# A nanobody against a DUF2835 protein

The target is a DUF2835 domain-containing protein from Gammaproteobacteria: MNQIVVDIHIDSEEVLKAYHGAEFVYAQALDGRRIRFPVNILWSFIGHDGIHGRFVITYNDHNKFERVERL

The binder starts as this nanobody: QVQLVESGGGSVQAGGSLRLSCAASGSISSALVSGWYRQAPGKQRELVAAIFQNGVRLYADFVKGRFTISRDNAKNTVYLQMNSLKPEDTAVYYCKADYRSSGSLDDLESYWGQGTQVTVSS

The two are predicted to dock like this:
């Protein structure tokens, strides 16, 4: 299991585009790594102003996402 | 399996109102997100409104406060209240619900209704 910590700031307009278009988020982690993930793994964290926060993303060696936690 | 059945469509004059209902055969409160899309002839299907499991509601810009999405978890039903209807709102309206599958976190099971026609005359 691999973990990566990212800061995410996506406004509500961008969430709607991603939901409609099944889009990916490209983020640079706090440790400098880059990750791409489908926005849908963050939908439990949606707020009125979009998705904002620092998240720990857990994924396996086949790049399948297991868990997301907000710090 | 979840089945979604839309109702409430019909013909109305410009400025009128309609309320669409989407009845789900399973729990709508466990859907990660549910919402309404529309498609006019010759056009791409477009998102109208979404309501997330936590109750957050998002709307496409063209809605401009005219439509309201809501959910009744006890009745397993999602609603779209459509006010101040315009001829350009004429389309088939589809309900969609997305559920998280038991696989990886990014695996979703999506279900669509059959659609209900909305026709707005000037």
């Amino acid at each position: 299991m691999n973990q990566i910590v990212v800061d995410i700031h996506i406004d509500s307009e961008e969430v709607l585009k991603a939901y409609h278009g099944a889009e990916f988020v490209y983020a640079q982690a706090l440790d400098g790594r880059r990750i791409r993930f489908p926005v849908n793994i963050l939908w439990s964290f949606i707020g009125h102003d979009g998705i904002h926060g620092r998240f720990v993303i857990t994924y396996n060696d086949h790049n399948k996402f297991e868990r997301v936690e907000r710090l | 399996q979840v089945q979604l059945v839309e109702s409430g469509g019909g013909s109305v004059q410009a400025g009128g109102s309609l309320r669409l209902s989407c009845a789900a055969s399973g729990s709508i409160s466990s859907a990660l997100v549910s919402g309404w899309y529309r498609q006019a002839p010759g056009k791409q299907r477009e998102l109208v409104a979404a309501i997330f499991q936590n109750g957050v509601r998002l709307y496409a810009d063209f809605v401009k406060g005219r439509f309201t999405i809501s959910r009744d978890n006890a009745k397993n039903t999602v609603y779209l209240q459509m006010n101040s209807l315009k001829p350009e709102d004429t389309a088939v309206y589809y309900c969609k619900a997305d559920y998280r599958s038991s696989g990886s976190l990014d695996d979703l099971e999506s279900y669509w209704g059959q659609g209900t026609q909305v026709t707005v005359s000037s």

The site on the target includes helical stretches carrying Leu16, Tyr19, Asn40 and Trp43, a loop around Ile46, and a patch around Lys64 and Phe65. The nanobody meets it with its framework and its three binding loops, CDR1 to CDR3. Numbering runs sequentially along each chain, without an antibody scheme. Every structure and outcome here comes from computation, not measurement.

## The Phe65 patch and the Trp43 face

The binder's Ser104 rests against target Lys64 and Phe65, while its Asp106 lies on target Pro38 and Phe65. What does S104Q+D106V do?

The candidate ranks worse than the start. Val106 keeps the old contacts, but Gln104 only grazes target Lys64, and binder Leu105 loses its backbone hydrogen bond with target Phe65. The swaps may nudge CDR3 out of register.

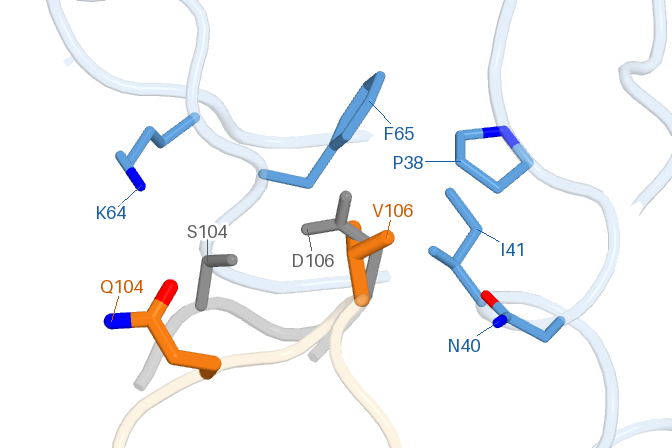
S104Q+D106V near target Pro38, Lys64 and Phe65, with old side chains gray, new ones orange and target residues blue. These views use one predicted model apiece and draw its polar contacts as dashes; the text follows the consensus of the predictions, so the two can differ.

In CDR2, Phe52 touches target Trp43 and Ile46, and the binder's Arg57 has no steady partner. How does F52W+R57A fare?

It is more likely to bind, by the model, and becomes the working design. Trp52 keeps both contacts and adds target Val15 and Tyr19, while Ala57 brushes target His48. The larger ring plausibly bridges the helices, though either swap could contribute.

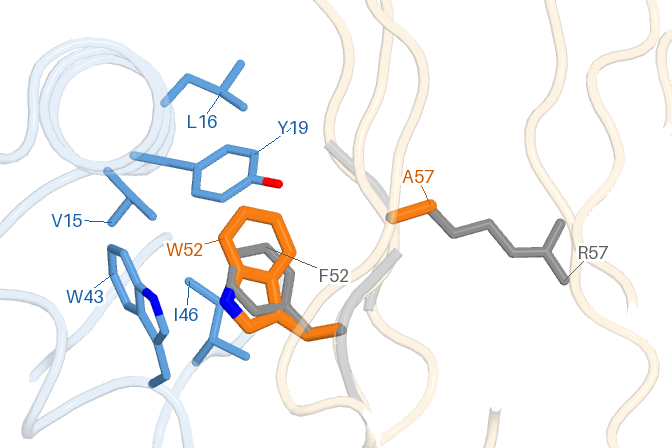
F52W+R57A with target Val15, Tyr19, Trp43 and Ile46.

The binder's Leu32 skims target Trp43, and its Ser110 makes no lasting contact. Does L32I+S110T matter?

This candidate ranks better, and both swaps carry forward. Ile32 settles against target Trp43, perhaps because it branches closer to the backbone, while Thr110 still has no partner. Binder Leu58 also reaches target His48, and binder Arg100 hydrogen-bonds to the backbone of target Asn40.

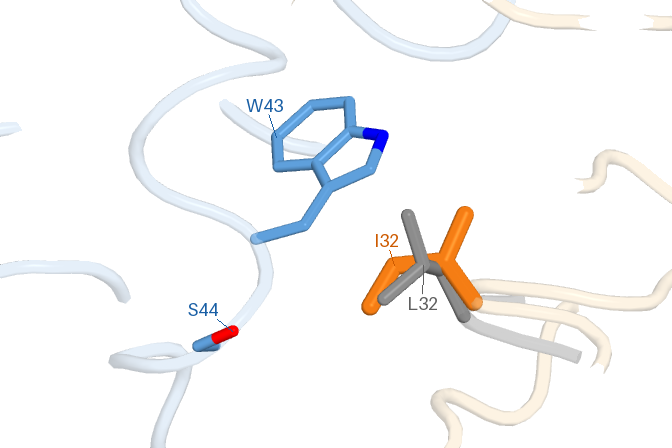
L32I beside target Trp43 and Ser44.

## Around Leu16, Tyr19 and Trp43

With binder Ile32 on target Trp43, and binder Leu58 among target Ser12, Val15, Leu16 and His48, what follows from I32Y+L58T?

The ranking is far worse. Tyr32 touches target Asn40 as well as Trp43, but Thr58 retains only target Leu16, and binder Tyr37, Leu47 and Ala50 come off target Tyr19. Threonine may be too small and polar here, or tyrosine's bulk may shift the binder.

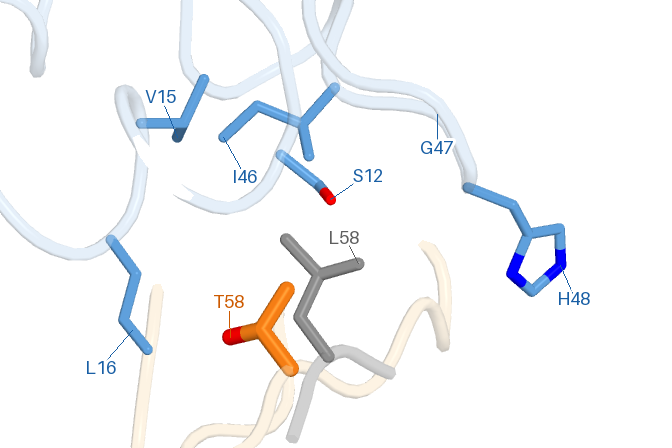
L58T among target Ser12, Val15, Leu16 and His48.

Binder Val33 contacts target Tyr19 and Trp43, and Arg100 in CDR3 bonds to the backbone of target Asn40. What about V33M+R100L?

By the model, binding is less likely. Met33 keeps only target Tyr19, and Leu100 trades the hydrogen bond for contact with target Trp43. Other packing around that tyrosine is lost, which may outweigh a new salt bridge from binder Asp107 to target Lys64.

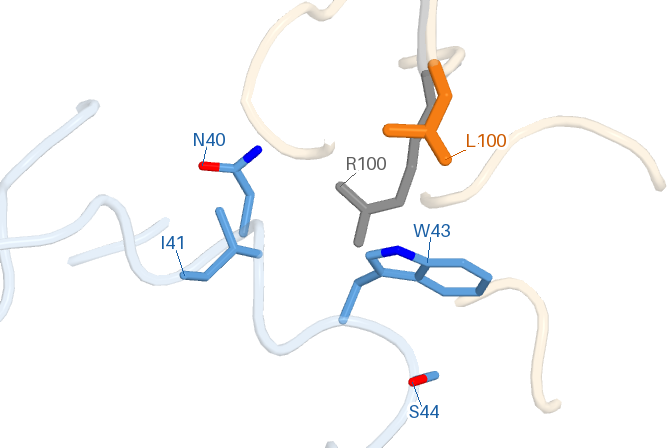
R100L near target Asn40 and Trp43.

Binder Ile32 and Val33 share target Trp43, with the valine also on target Tyr19. Where does I32L+V33I land?

It ranks worse. Both positions keep their partners, so their own contacts do not explain the drop. Losses elsewhere might, including binder Tyr37 leaving target His20 and binder Leu58 leaving target His48.

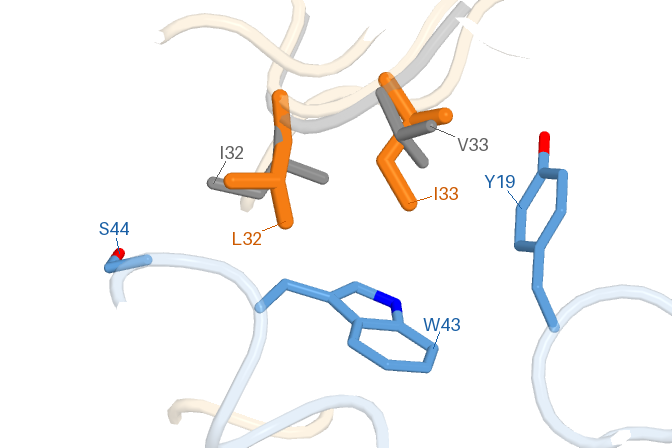
I32L+V33I beside target Tyr19 and Trp43.

The binder's Trp52 spans target Val15, Tyr19, Trp43 and Ile46, and its Leu58 covers the patch around target Leu16. What happens with W52E+L58I?

The candidate ranks far worse, and the model cannot place it reliably. Putting a charge where a broad ring met hydrophobic side chains is a likely cost, but the swaps cannot be separated.

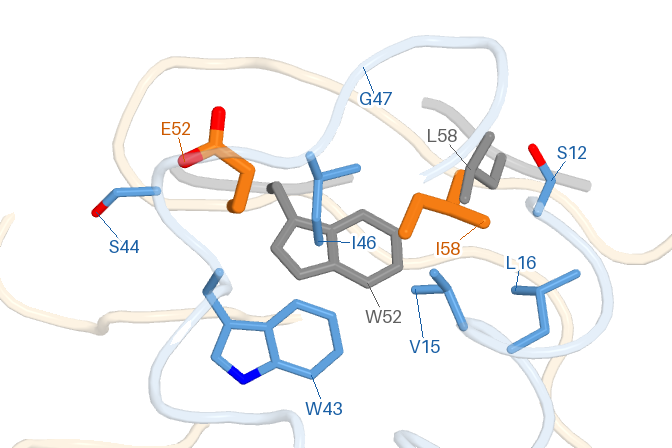
W52E+L58I with target Val15, Leu16, Trp43 and Ile46.

Binder Ile32 and Trp52 both lean on target Trp43. What if I32L+W52F restores the starting residues?

The result is less likely to bind, by the model. Leu32 still meets that tryptophan, but Phe52 lets go of target Val15 and Tyr19, suggesting that the smaller ring cannot span the site.

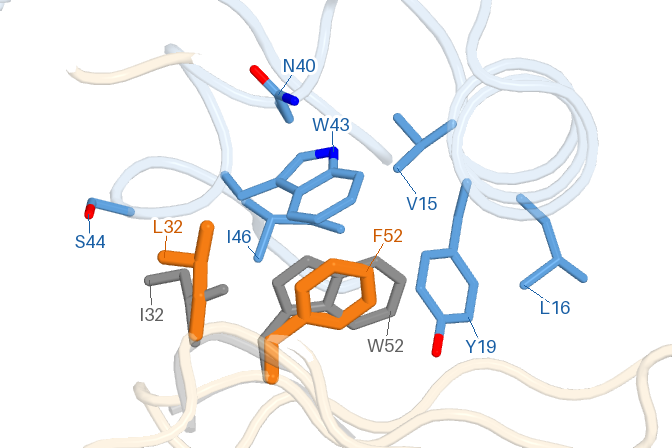
I32L+W52F near target Val15, Tyr19, Trp43 and Ile46.

And W52F+T110S, which pairs the same swap beside target Trp43 with one at the binder's unpartnered Thr110?

This also ranks worse. Phe52 again reaches only target Trp43 and Ile46, and Ser110 finds no steady contact. The repeated pattern points toward the ring, without isolating it.

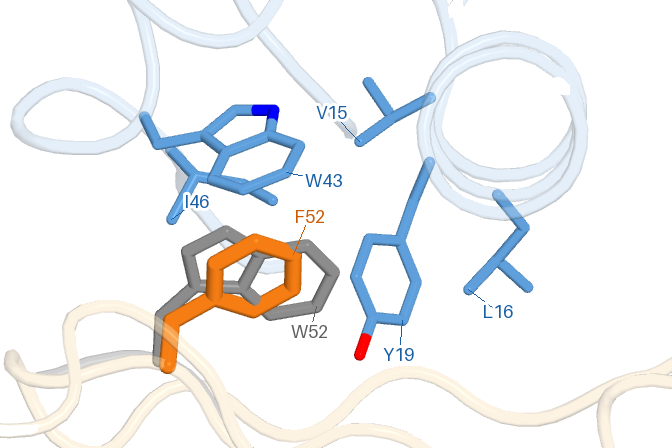
W52F with target Val15, Tyr19, Trp43 and Ile46.

## Tyr19 and the Lys64 edge

In CDR3, Lys96 grazes target Tyr19, while Ser104 touches target Lys64 and bonds to the backbone of target Phe65. How does K96R+S104R compare?

The ranking is about level, and the working design stays. Arg96 lies against target Tyr19 and bonds to its backbone, but Arg104 brings positive charge close to target Lys64, and hydrogen bonds to target Asn40 disappear. Gains and losses may cancel.

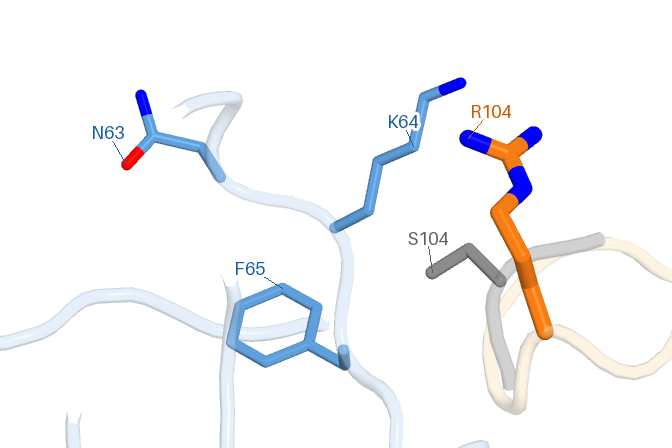
S104R beside target Asn63, Lys64 and Phe65.

Binder Val33 sits on target Tyr19 and Trp43, whereas binder Asp107 has no stable contact. What comes of V33I+D107K?

It ranks better and becomes the working design. Ile33 keeps both aromatic partners, and Lys107 gains none. Hydrogen bonds form from binder Asp98 to target Tyr19 and from binder Gly103's backbone to target Lys64, although some packing is lost. Since V33I also appeared in a worse candidate, the accompanying swap probably matters.

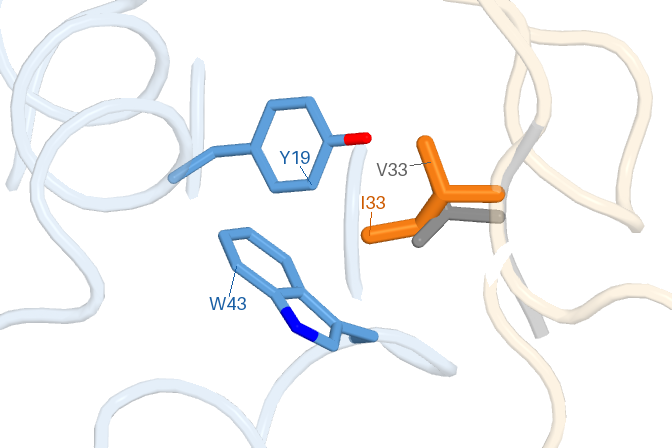
V33I with target Tyr19 and Trp43.

Binder Trp52 now touches target Leu16, Tyr19, Trp43 and Ile46, and binder Gly103 holds its bond to target Lys64. What does W52F+G103E bring?

Binding becomes far less likely, by the model. Phe52 gives up target Leu16 and Tyr19, and Glu103 loses the hydrogen bond, scarcely reaching the lysine despite their opposite charges. Ring size and glycine's backbone freedom may both count.

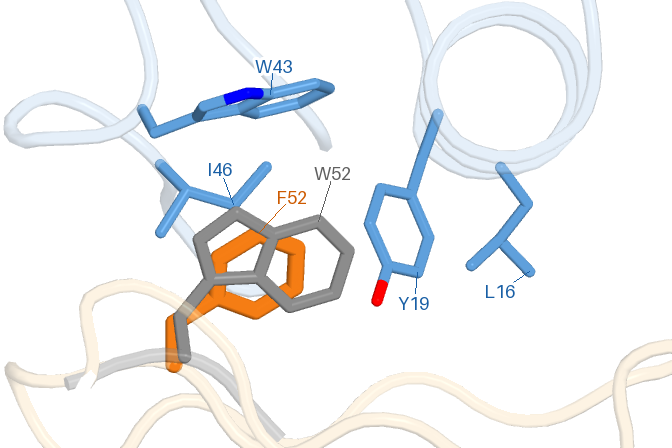
W52F among target Leu16, Tyr19, Trp43 and Ile46.

## The Ile46 loop and its neighbors

In CDR2, Val56 lies along target Ile46, Gly47 and His48, and Leu58 meets target Ser12 and Leu16. How does V56Q+L58W rank?

Far worse, with no dependable placement on the target. Tryptophan may crowd the space leucine fills, and polar glutamine may suit the loop less well than valine.

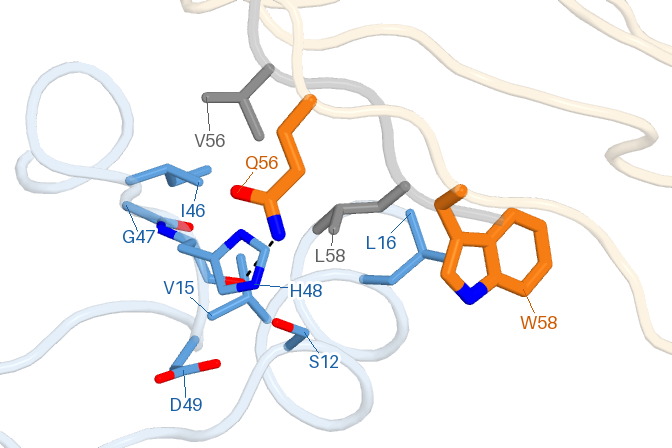
V56Q+L58W near target Ser12, Leu16, Ile46 and His48.

Binder Asn54 hydrogen-bonds to the backbone of target Ile46, and binder Leu108 rests on target Asn40. What is the effect of N54M+L108A?

The model finds it far less likely to bind and leaves its position uncertain. Methionine's side chain cannot donate that hydrogen bond, and alanine lacks leucine's reach, so either could be responsible.

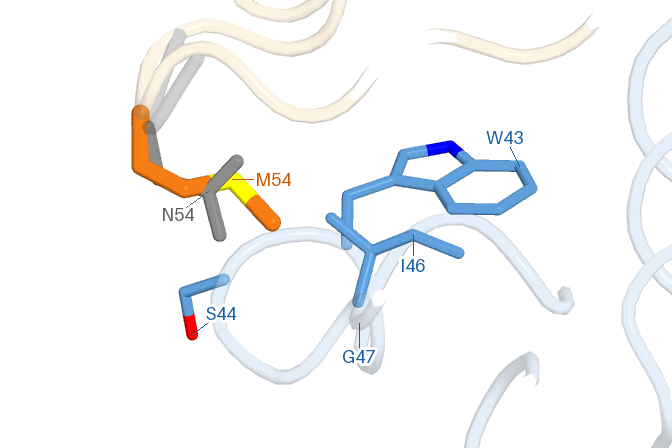
N54M, laid onto the earlier design's pose, near target Trp43, Ile46 and Gly47.

Consider two binder leucines together, Leu58 on target Ser12 and Leu16, and Leu108 on target Asn40. Where does L58R+L108P stand?

It ranks far worse, and no trustworthy complex emerges. Arginine would bring charge to a largely hydrophobic patch, while proline could distort CDR3.

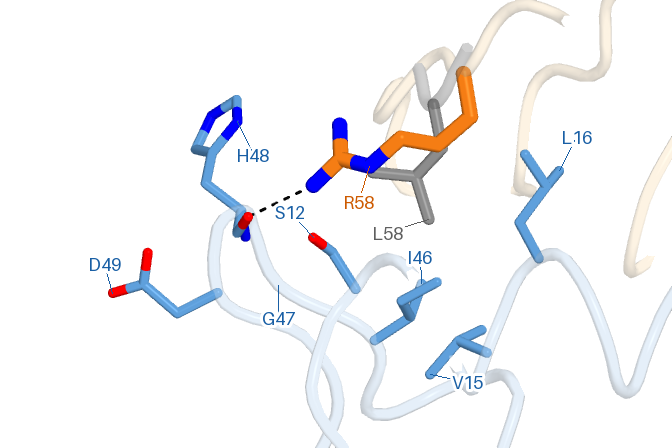
L58R with target Ser12, Val15, Leu16 and His48.

## The aromatic pair and the Pro38 side

Binder Ile33 touches target Tyr19 and Trp43, while binder Arg100 now just brushes target Asn40. What does I33M+R100T change?

This candidate is far less likely to bind, by the model. Met33 leaves target Trp43 and hardly meets target Tyr19, Thr100 has no steady partner, and binder Asp98 and Gly103 lose their hydrogen bonds. Both methionine candidates lose this position's tryptophan contact, suggesting that a branched side chain fits better.

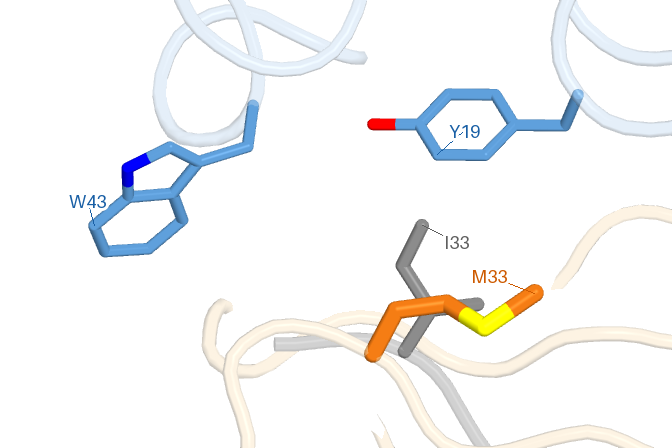
I33M beside target Tyr19 and Trp43.

Binder Tyr59 skims target Leu16, and binder Asp106 lies on target Pro38 and Phe65, its backbone bonded to target Asn40. What about Y59L+D106E?

The ranking hardly moves, so the working design is kept. Both new residues reproduce the old contacts. Glutamate preserves the charge, and the hydrogen bond uses the backbone, which may explain the tolerance.

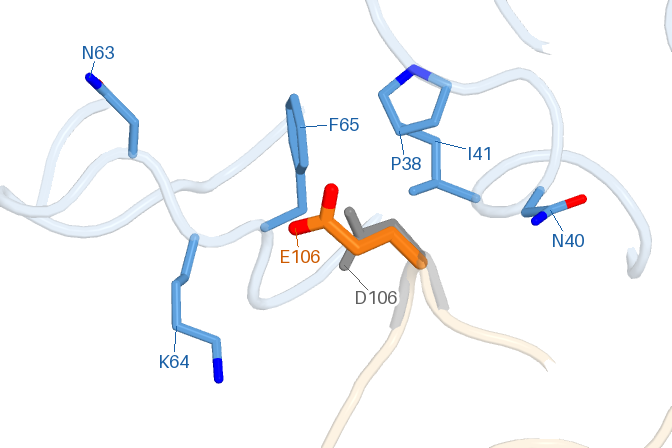
D106E near target Pro38, Asn40 and Phe65.

In CDR1, Ile32 contacts target Trp43, and Ile33 contacts both that ring and target Tyr19. How does I32V+I33E fare?

It ranks far worse. Val32 keeps its partner, but Glu33 leaves target Trp43 and hydrogen-bonds to target Tyr19, which loses its bond to binder Asp98. The exchanged bond probably cannot repay the cost of putting a charge against this aromatic surface.

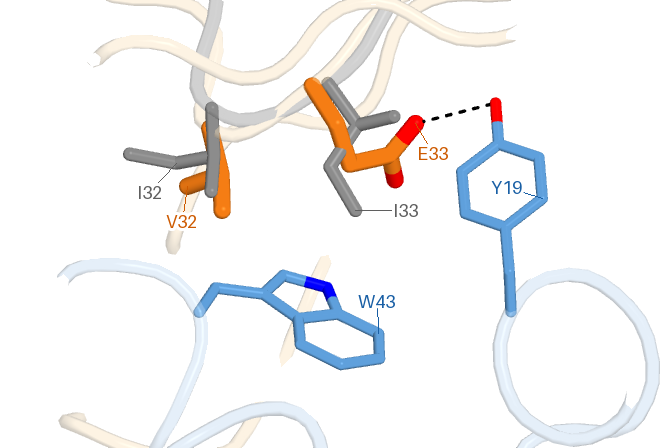
I32V+I33E with target Tyr19 and Trp43.

## The whole interface

The best design carries L32I+V33I+F52W+R57A+D107K+S110T. It ranks far better than the start, and its interface is confidently predicted.

Its sequence is: QVQLVESGGGSVQAGGSLRLSCAASGSISSAIISGWYRQAPGKQRELVAAIWQNGVALYADFVKGRFTISRDNAKNTVYLQMNSLKPEDTAVYYCKADYRSSGSLDKLETYWGQGTQVTVSS

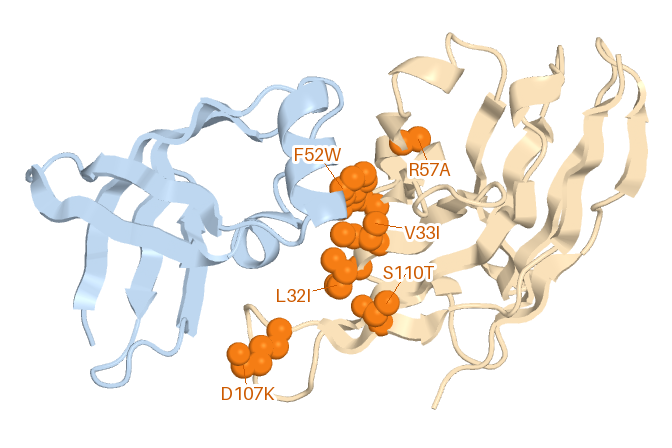
The final complex, with the target pale blue, the binder pale orange and side chains that differ from the start as orange spheres.

What does this target want? The predictions favor hydrophobic cover for its Tyr19 and Trp43, supplied by a broad tryptophan at binder position 52 and branched isoleucines at 32 and 33. They also favor keeping binder Leu58 against target Leu16 and binder Val56 along the target's Ile46 loop.

Around that core, the favored design has hydrogen bonds from binder Asn54 to target Ile46, binder Lys96 and Asp98 to target Tyr19, and binder Gly103 to target Lys64. Its Leu105 and Asp106 cover target Phe65, with glutamate tolerated at 106, and its Leu108 rests on target Asn40.

Because the swaps come in pairs, each single-position preference is an inference. Within that limit, the predictions argue against charge at binder positions 33, 52 and 58, methionine at 33, a smaller ring at 52, and a much smaller or larger residue at 58.